A minibinder against a loop surface of an ester cyclase

How can a helical protein hold on to a surface made largely of loops? This site on an ester cyclase from Alphaproteobacteria is rich in proline, glycine and alanine, so a binder must work with small nonpolar patches and exposed backbone while accommodating the charged side chains beside them.

Target sequence: MVRERGRRCRPSRLGGCRRASLFPSDGSTPMTTRAQARALIERLHEIWGTGELDAIPEIYAADFVAHMPKGWGKGESRDGHDGIRRAIERLRAGFPDWREHIDDMIIDGDRVAVRYHSTGTHLGPFGKRAPTGRAINVDELSIFRIENGRVAKQWCLNDDLAFDKQIDGRSLD

Starting binder, 78 residues: SEEELKEEVEEWAEELVESAAKILVDQGKEDKVPEFVDHVVNGIKIELGEDSIPDVKEFKKEVKKKLKKRVKELKAEQ

Predicted starting complex, target first:
């Protein structure tokens, strides 16, 4: 059994978690602009490939909730900063060259819908699967919800059939 | 127990070394042995825990030795 310990974080609790906005003048909580939302989501997809785990608190809310596809079962939680860190670590252990490629992005208020595809080579163990050396290219869809300049929720679907076929060396046809 | 975990690590490492050796030979990447040693060791630590490998330096040395040997054997079969 291994204990993973993230870095201790001491955010200010008495003043709340405040971010200065470009427009802090009217006493309301500022909405994230379209440009800010795009940059945040682009950065999110980038760190899954780069493994820049120290960026997680700047991208994800501390109370982040991941809504994974129902077919994934009740595996390890991806909630919060620790959940995301472990998910990225496990994915990159199996696929050290993992990259996420944004194909389309629709921004409506505090929600961002992304159509993307992910690539990688199965060069390390992934769960109980020994590496196969096979390349994958799988389509993905996510809806993200942004709160206070950070990603608070994600709903995702992935082409798990294509993933399994590619890892197994089976034709997609 | 610590002994059961050590046995699990050793058994799984042999499976991972076999897979890595096949990839290295099939893809003509025999010079990438050091990278694949890291993939094996990191994968074991991620799945079985940081403490599953008490002496990482010695373990990498053993994995590298086994991987080089297996690559050589597989190439001889070509």
């Amino acid at each position: 059994m291994v204990r993973e310990r993230g870095r201790r974080c001491r955010p200010s609790r008495l003043g709340g978690c405040r971010r200065a906005s470009l427009f802090p003048s009217d006493g309301s909580t500022p909405m994230t602009t379209r440009a800010q939302a795009r940059a945040l989501i682009e950065r999110l997809h980038e760190i899954w490939g780069t493994g820049e785990l120290d960026a997680i608190p700047e991208i994800y809310a501390a109370d982040f909730v991941a809504h994974m596809p129902k077919g994934w079962g009740k595996g390890e939680s991806r909630d919060g900063h620790d959940g995301i860190r472990r998910a990225i670590e496990r994915l990159r252990a199996g696929f050290p060259d993992w990259r996420e490629h944004i194909d389309d992005m629709i921004i409506d208020g505090d929600r961002v819908a992304v159509r993307y595809h992910s690539t990688g080579t199965h060069l390390g163990p992934f769960g109980k699967r020994a590496p196969t050396g096979r390349a994958i290219n799988v389509d993905e869809l996510s809806i993200f919800r942004i709160e206070n300049g950070r990603v608070a929720k994600q709903w995702c679907l992935n082409d798990d059939l294509a993933f399994d076929k590619q890892i197994d060396g089976r034709s997609l046809d | 127990s610590e002994e059961e975990l050590k046995e699990e690590v050793e058994e799984w490492a042999e499976e991972l070394v076999e897979s890595a050796a096949k990839i290295l030979v099939d893809q003509g990447k025999e010079d990438k042995v050091p990278e694949f040693v890291d993939h094996v060791v990191n994968g074991i630590k991620i799945e079985l825990g940081e403490d599953s490998i008490p002496d990482v330096k010695e373990f990498k040395k053993e994995v590298k030795k086994k991987l080089k040997k297996r690559v050589k054997e597989l190439k001889a079969e070509q």

All structures and binding outcomes described here were computed, and none was measured.

The starting binder used two helices. On helix 1, W12 lay against target P125, L16 against P125 and A130, S19 against P131, and I23 along P131, T132 and G133, while Q27 hydrogen-bonded to the G133 backbone. On helix 2, F36 met target L123, H39 met P96 and L123, and I46 met R90. Binder E47 formed a salt bridge with R90 and a hydrogen bond to the G127 backbone. Each step mutated the working design, meaning the best so far, and was compared with it.

Step 1, S19A on helix 1, was favored by the calculation and entered the working design. Alanine rested on target P131 just as serine had, so the contacts alone do not explain the gain. A methyl group may suit the nonpolar proline ring better than a hydroxyl does, and alanine is also the better helix former.

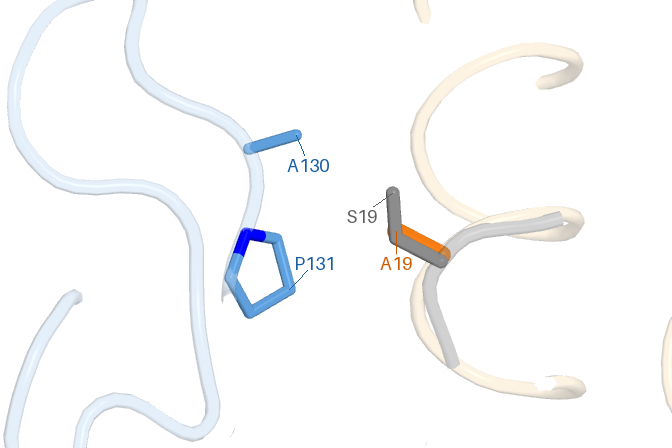
S19A beside target A130 and P131, with the old side chain gray, the new one orange and target residues blue. These views use one predicted model apiece and draw its polar contacts as dashes; a bond that most other predictions lack is treated as absent in the text.

Step 2 combined E8Q, E15F, Q27L and H39M and ranked far lower, with no reliable binding position found. Binder E8 had been paired with target K128, Q27 bonded to the G133 backbone, and H39 set against P96 and L123. Glutamine cannot make that salt bridge, nor a leucine side chain that hydrogen bond, and either loss may have contributed.

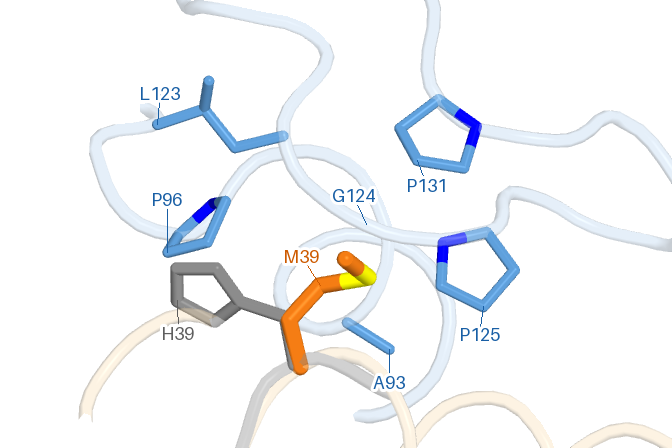
H39M near target P96 and L123, overlaid on the earlier pose.

In step 3, E8Q, E15H, A19F and Q27L underperformed badly in silico, and the binder's placement was again uncertain. The same polar links to target K128 and G133 were given up. A phenyl ring may also have been too large for the spot where A19 met target P131.

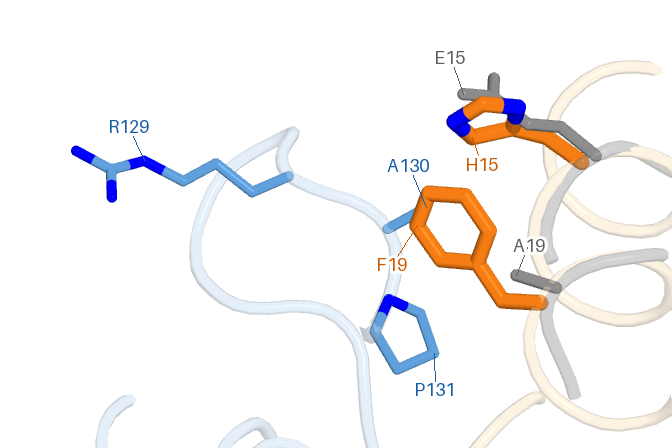
A19F and E15H near target R129, A130 and P131, overlaid on the earlier pose.

Step 4 introduced L16S, Q27T, N42V and G43Y, which the calculation strongly disfavored, yielding no trustworthy complex. Serine offers little of the nonpolar surface that L16 had presented to target P125 and A130. Binder G43 had just grazed target A93 and P125, so there may have been no room for tyrosine.

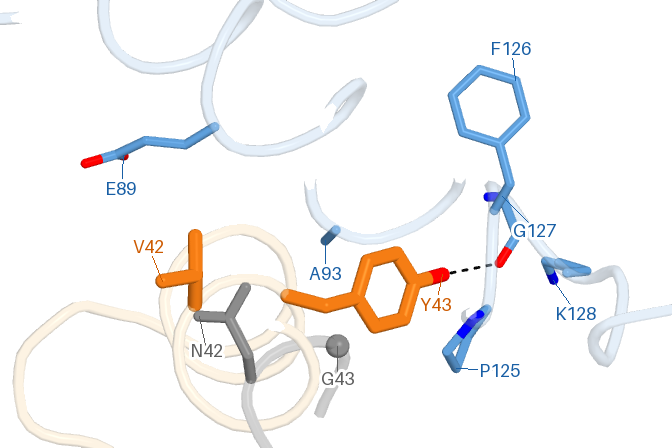
G43Y and N42V with target E89, A93 and P125.

With E15L, A19D, H39F and I46Y, step 5 ranked much lower and could not be placed convincingly. Aspartate brought a charge to the position facing target P131. Tyrosine replaced an isoleucine that, in the working design, fitted against E89, R90 and A93 on the target's helix. Either could have been a poor match.

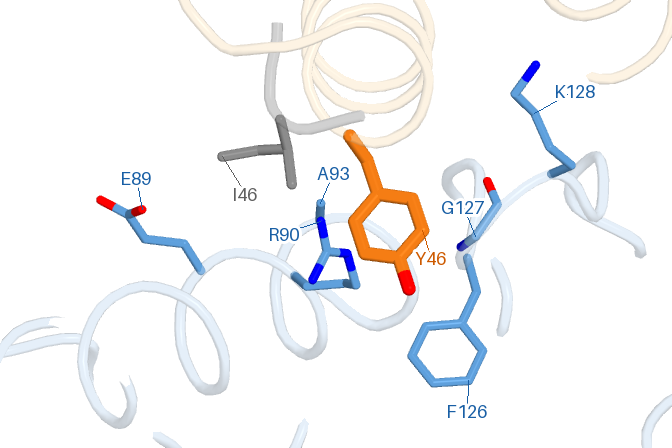
I46Y near target E89, R90 and A93, overlaid on the earlier pose.

Step 6 made W12L, E35Q, I46A and E47K and was heavily disfavored, leaving the binding geometry unresolved. The mutations shrank the side chains that had covered target P125 and K128 and the target's helix. E47K also turned the partner of target R90 positive, plausibly replacing attraction with repulsion.

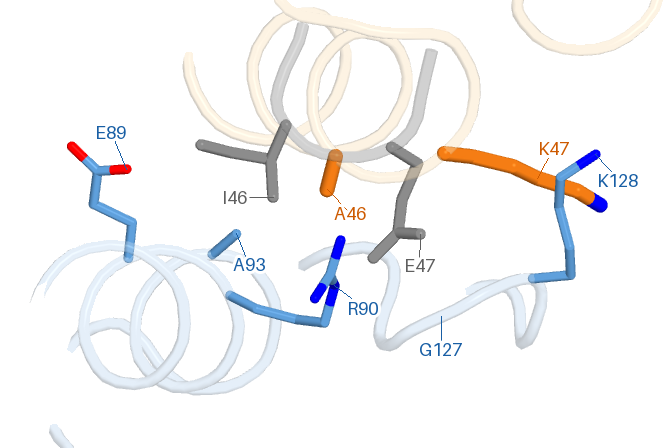
E47K and I46A near target R90, A93 and G127, overlaid on the earlier pose.

I46T alone, in step 7, ranked far lower and gave no dependable arrangement of the two proteins. Threonine keeps isoleucine's branching but is shorter and carries a hydroxyl. This suggests that target A93 and the aliphatic stems of E89 and R90 act as a hydrophobic patch, despite the charges at their tips.

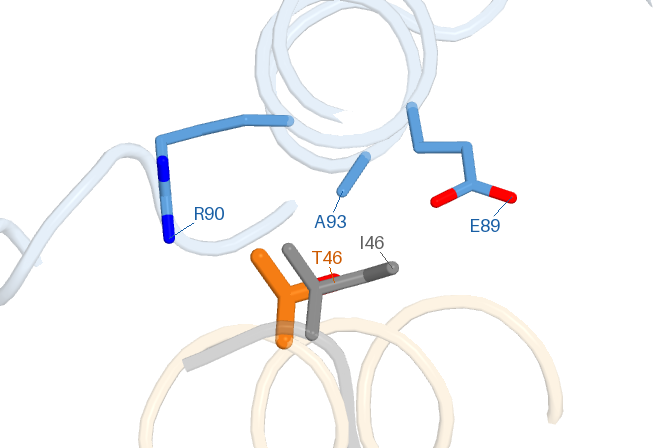
I46T near target E89, R90 and A93, overlaid on the earlier pose.

Step 8, with W12F, D38G and H39Y, outperformed the working design in silico, and all three mutations were carried forward. F12 kept the contacts with target P125 and K128, and Y39 kept those with P96 and L123. Position 38 had no lasting contact before or after, while binder E15 settled more closely onto target A130. The new rings may have fitted the prolines better, though no single mutation can take the credit.

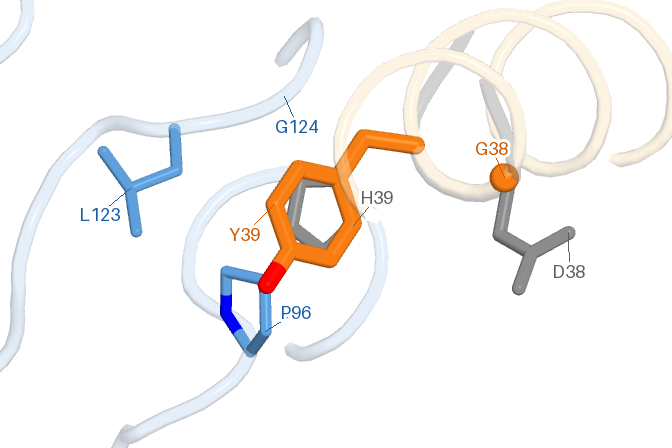
H39Y and D38G with target P96, L123 and G124.

In step 9, L16I, I23N, I46E and E47T were strongly disfavored, and no clear binding mode emerged. Polar groups replaced the isoleucines that had covered target P131 through G133 and the target's helix, and threonine could not preserve the salt bridge to R90. Several losses probably added up.

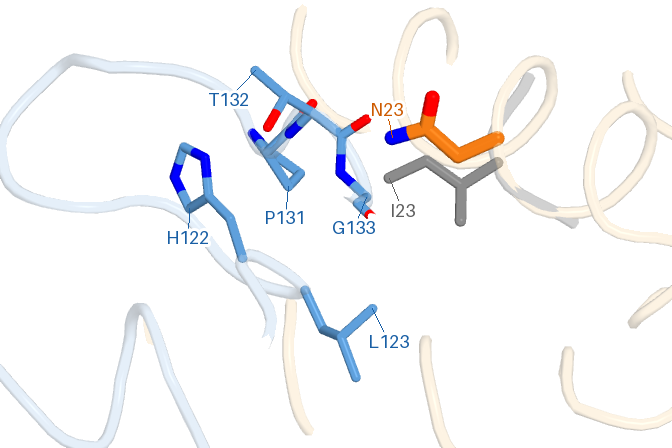
I23N near target P131, T132 and G133, overlaid on the earlier pose.

Step 10 brought A20S, P34D, E50P and K68E, ranked higher, and became the working design. Binder S20 made a faint new contact with target P131. The others, in helix 2, a loop and helix 3, had no persistent target contact before or after. The contacts explain little here, and an effect on the binder's own shape or charge is only a possibility.

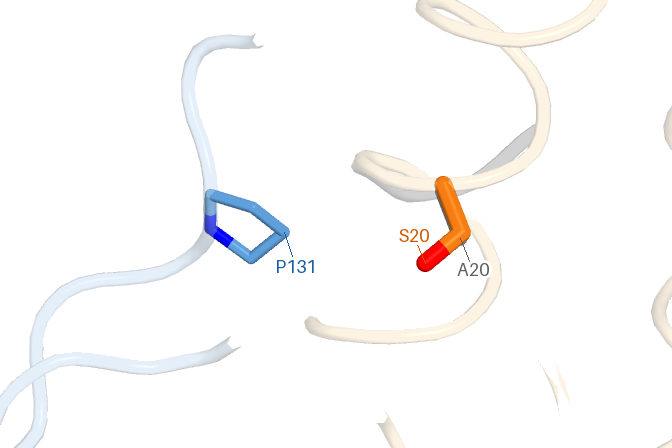
A20S beside target P131.

E8D, Y39M and I46W, in step 11, underperformed by a wide margin. The shorter D8 lost the salt bridge to target K128. M39 kept its neighbors and added target G124, while W46 left A93 and lay against R86, E89 and R90. Elsewhere, binder F12 came off target P125 and E47 lost its salt bridge to R90. The bulky tryptophan may have shifted the binder, gaining contacts at the expense of established ones.

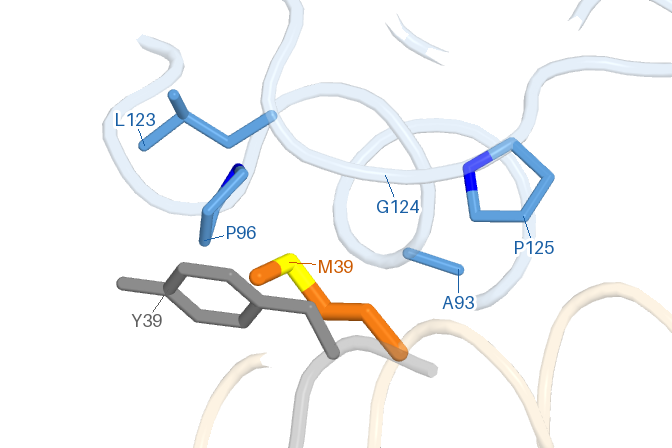
Y39M with target P96, L123 and G124.

Step 12 joined S20Y, G28D, G43Q and I46E and ranked far lower, without a credible docked structure. E46 put a negative charge where isoleucine had lain against the target's helix, close to the acidic E89. Larger side chains at binder positions 20 and 43 may also have crowded target P131 and P125.

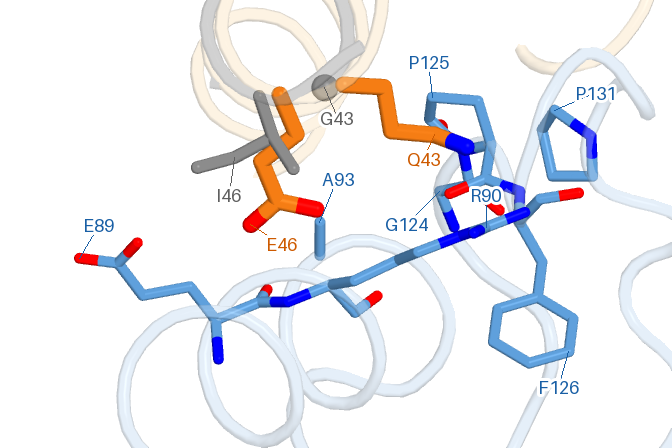
G43Q and I46E near target E89, R90, A93 and P125, overlaid on the earlier pose.

For step 13, F12L, Y39F, G43E and P54G were sharply disfavored by the calculation, which left the binder's position in doubt. Leucine removed the aromatic face that had met target P125 and K128. Glutamate added bulk and charge near target A93 and P125, where neither seems likely to fit.

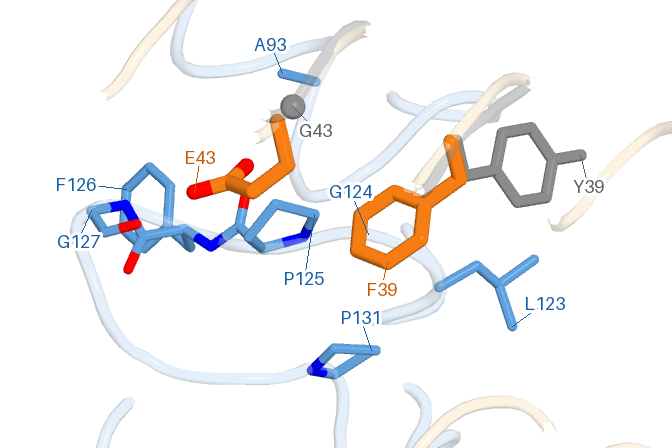
Y39F and G43E near target A93, L123 and P125, overlaid on the earlier pose.

Step 14 tried L16I, A19V and G43F and underperformed severely, with no well-defined complex. All the new side chains were nonpolar, so greasiness alone was not enough. Branching near the backbone at 16 and 19 may have spoiled the fit to target P125, A130 and P131, or F43 may have held the surfaces apart.

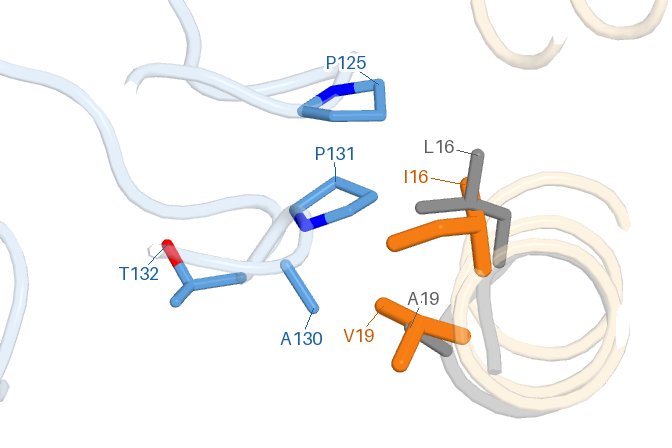
L16I and A19V with target P125, A130 and P131.

In step 15, I23Y ranked much lower. Isoleucine had lain along target P131, T132 and G133, whereas tyrosine met L123 instead, and binder Q27 lost its hydrogen bond to G133. The ring was probably too large for this stretch of loop, disturbing a neighbor one helical turn away.

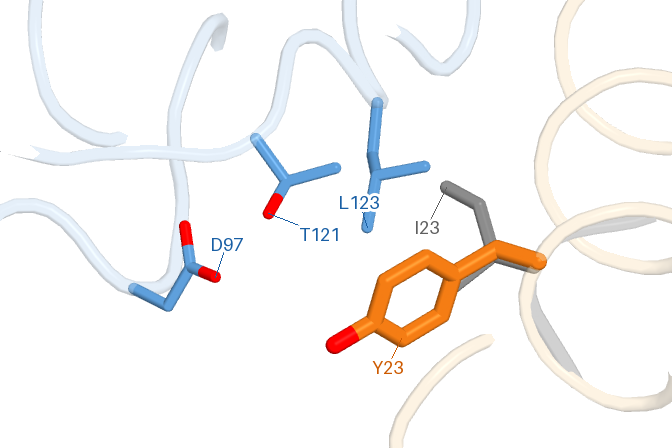
I23Y with target D97, T121 and L123, the old binder overlaid on the new pose.

Step 16, F12I, was disfavored by the calculation. Isoleucine did not maintain the contacts with target P125 and K128. Binder E8 also lost its salt bridge to K128, and E47 no longer rested on target G127. A flat ring may be needed both to cover the proline and to steady the lysine beside its acidic partner.

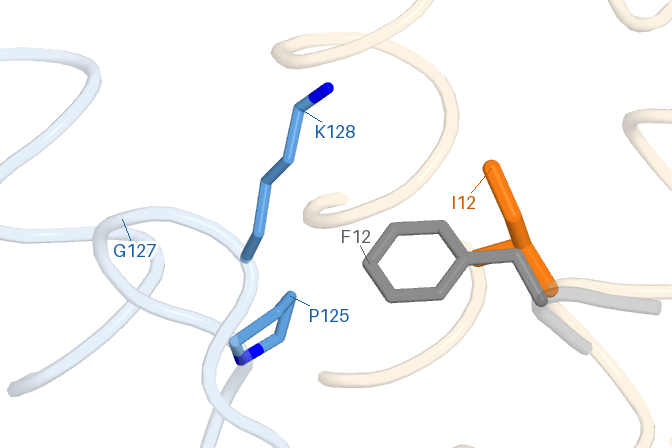
F12I with target P125, G127 and K128.

The best design overall came from step 10 and carried W12F, S19A, A20S, P34D, D38G, H39Y, E50P and K68E. It ranked far higher than the start, and its interface was predicted with confidence.

Final binder: SEEELKEEVEEFAEELVEASAKILVDQGKEDKVDEFVGYVVNGIKIELGPDSIPDVKEFKKEVKKKLEKRVKELKAEQ

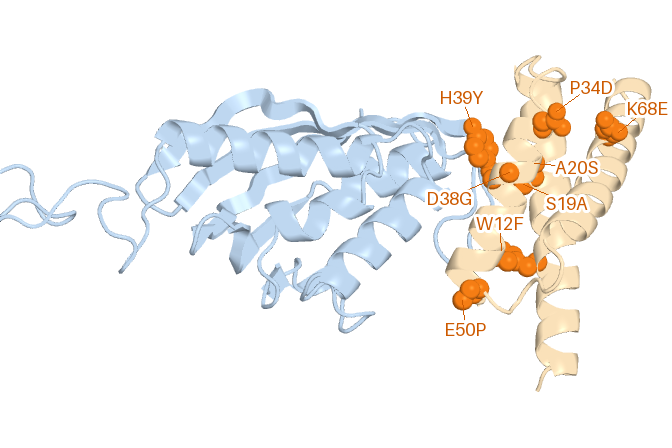
The final complex, with the target pale blue, the binder pale orange and side chains that differ from the start as orange spheres.

For this target, the predictions favor closely sized nonpolar side chains along two binder helices. Helix 1 did best with an aromatic ring at 12 against target P125 and K128, a small alanine at 19 against P131, and isoleucine at 23 along P131 to G133. Helix 2 did best with isoleucine at 46 against target E89, R90 and A93. Single mutations support each of those preferences. Binder L16 on target P125 and A130, F36 on L123 and Y39 on P96 and L123 completed the modelled packing, although none was tested alone.

Around that core, the favored designs kept binder E8 paired with target K128, E47 paired with R90, and Q27 bonded to the G133 backbone. The predictions argue against a polar residue at 46, a large ring at 23 and loss of the ring at 12. Less directly, from mutations made in groups, they also warn against bulk or charge at 19 and 43, large aromatics at 46, and removal of those polar links.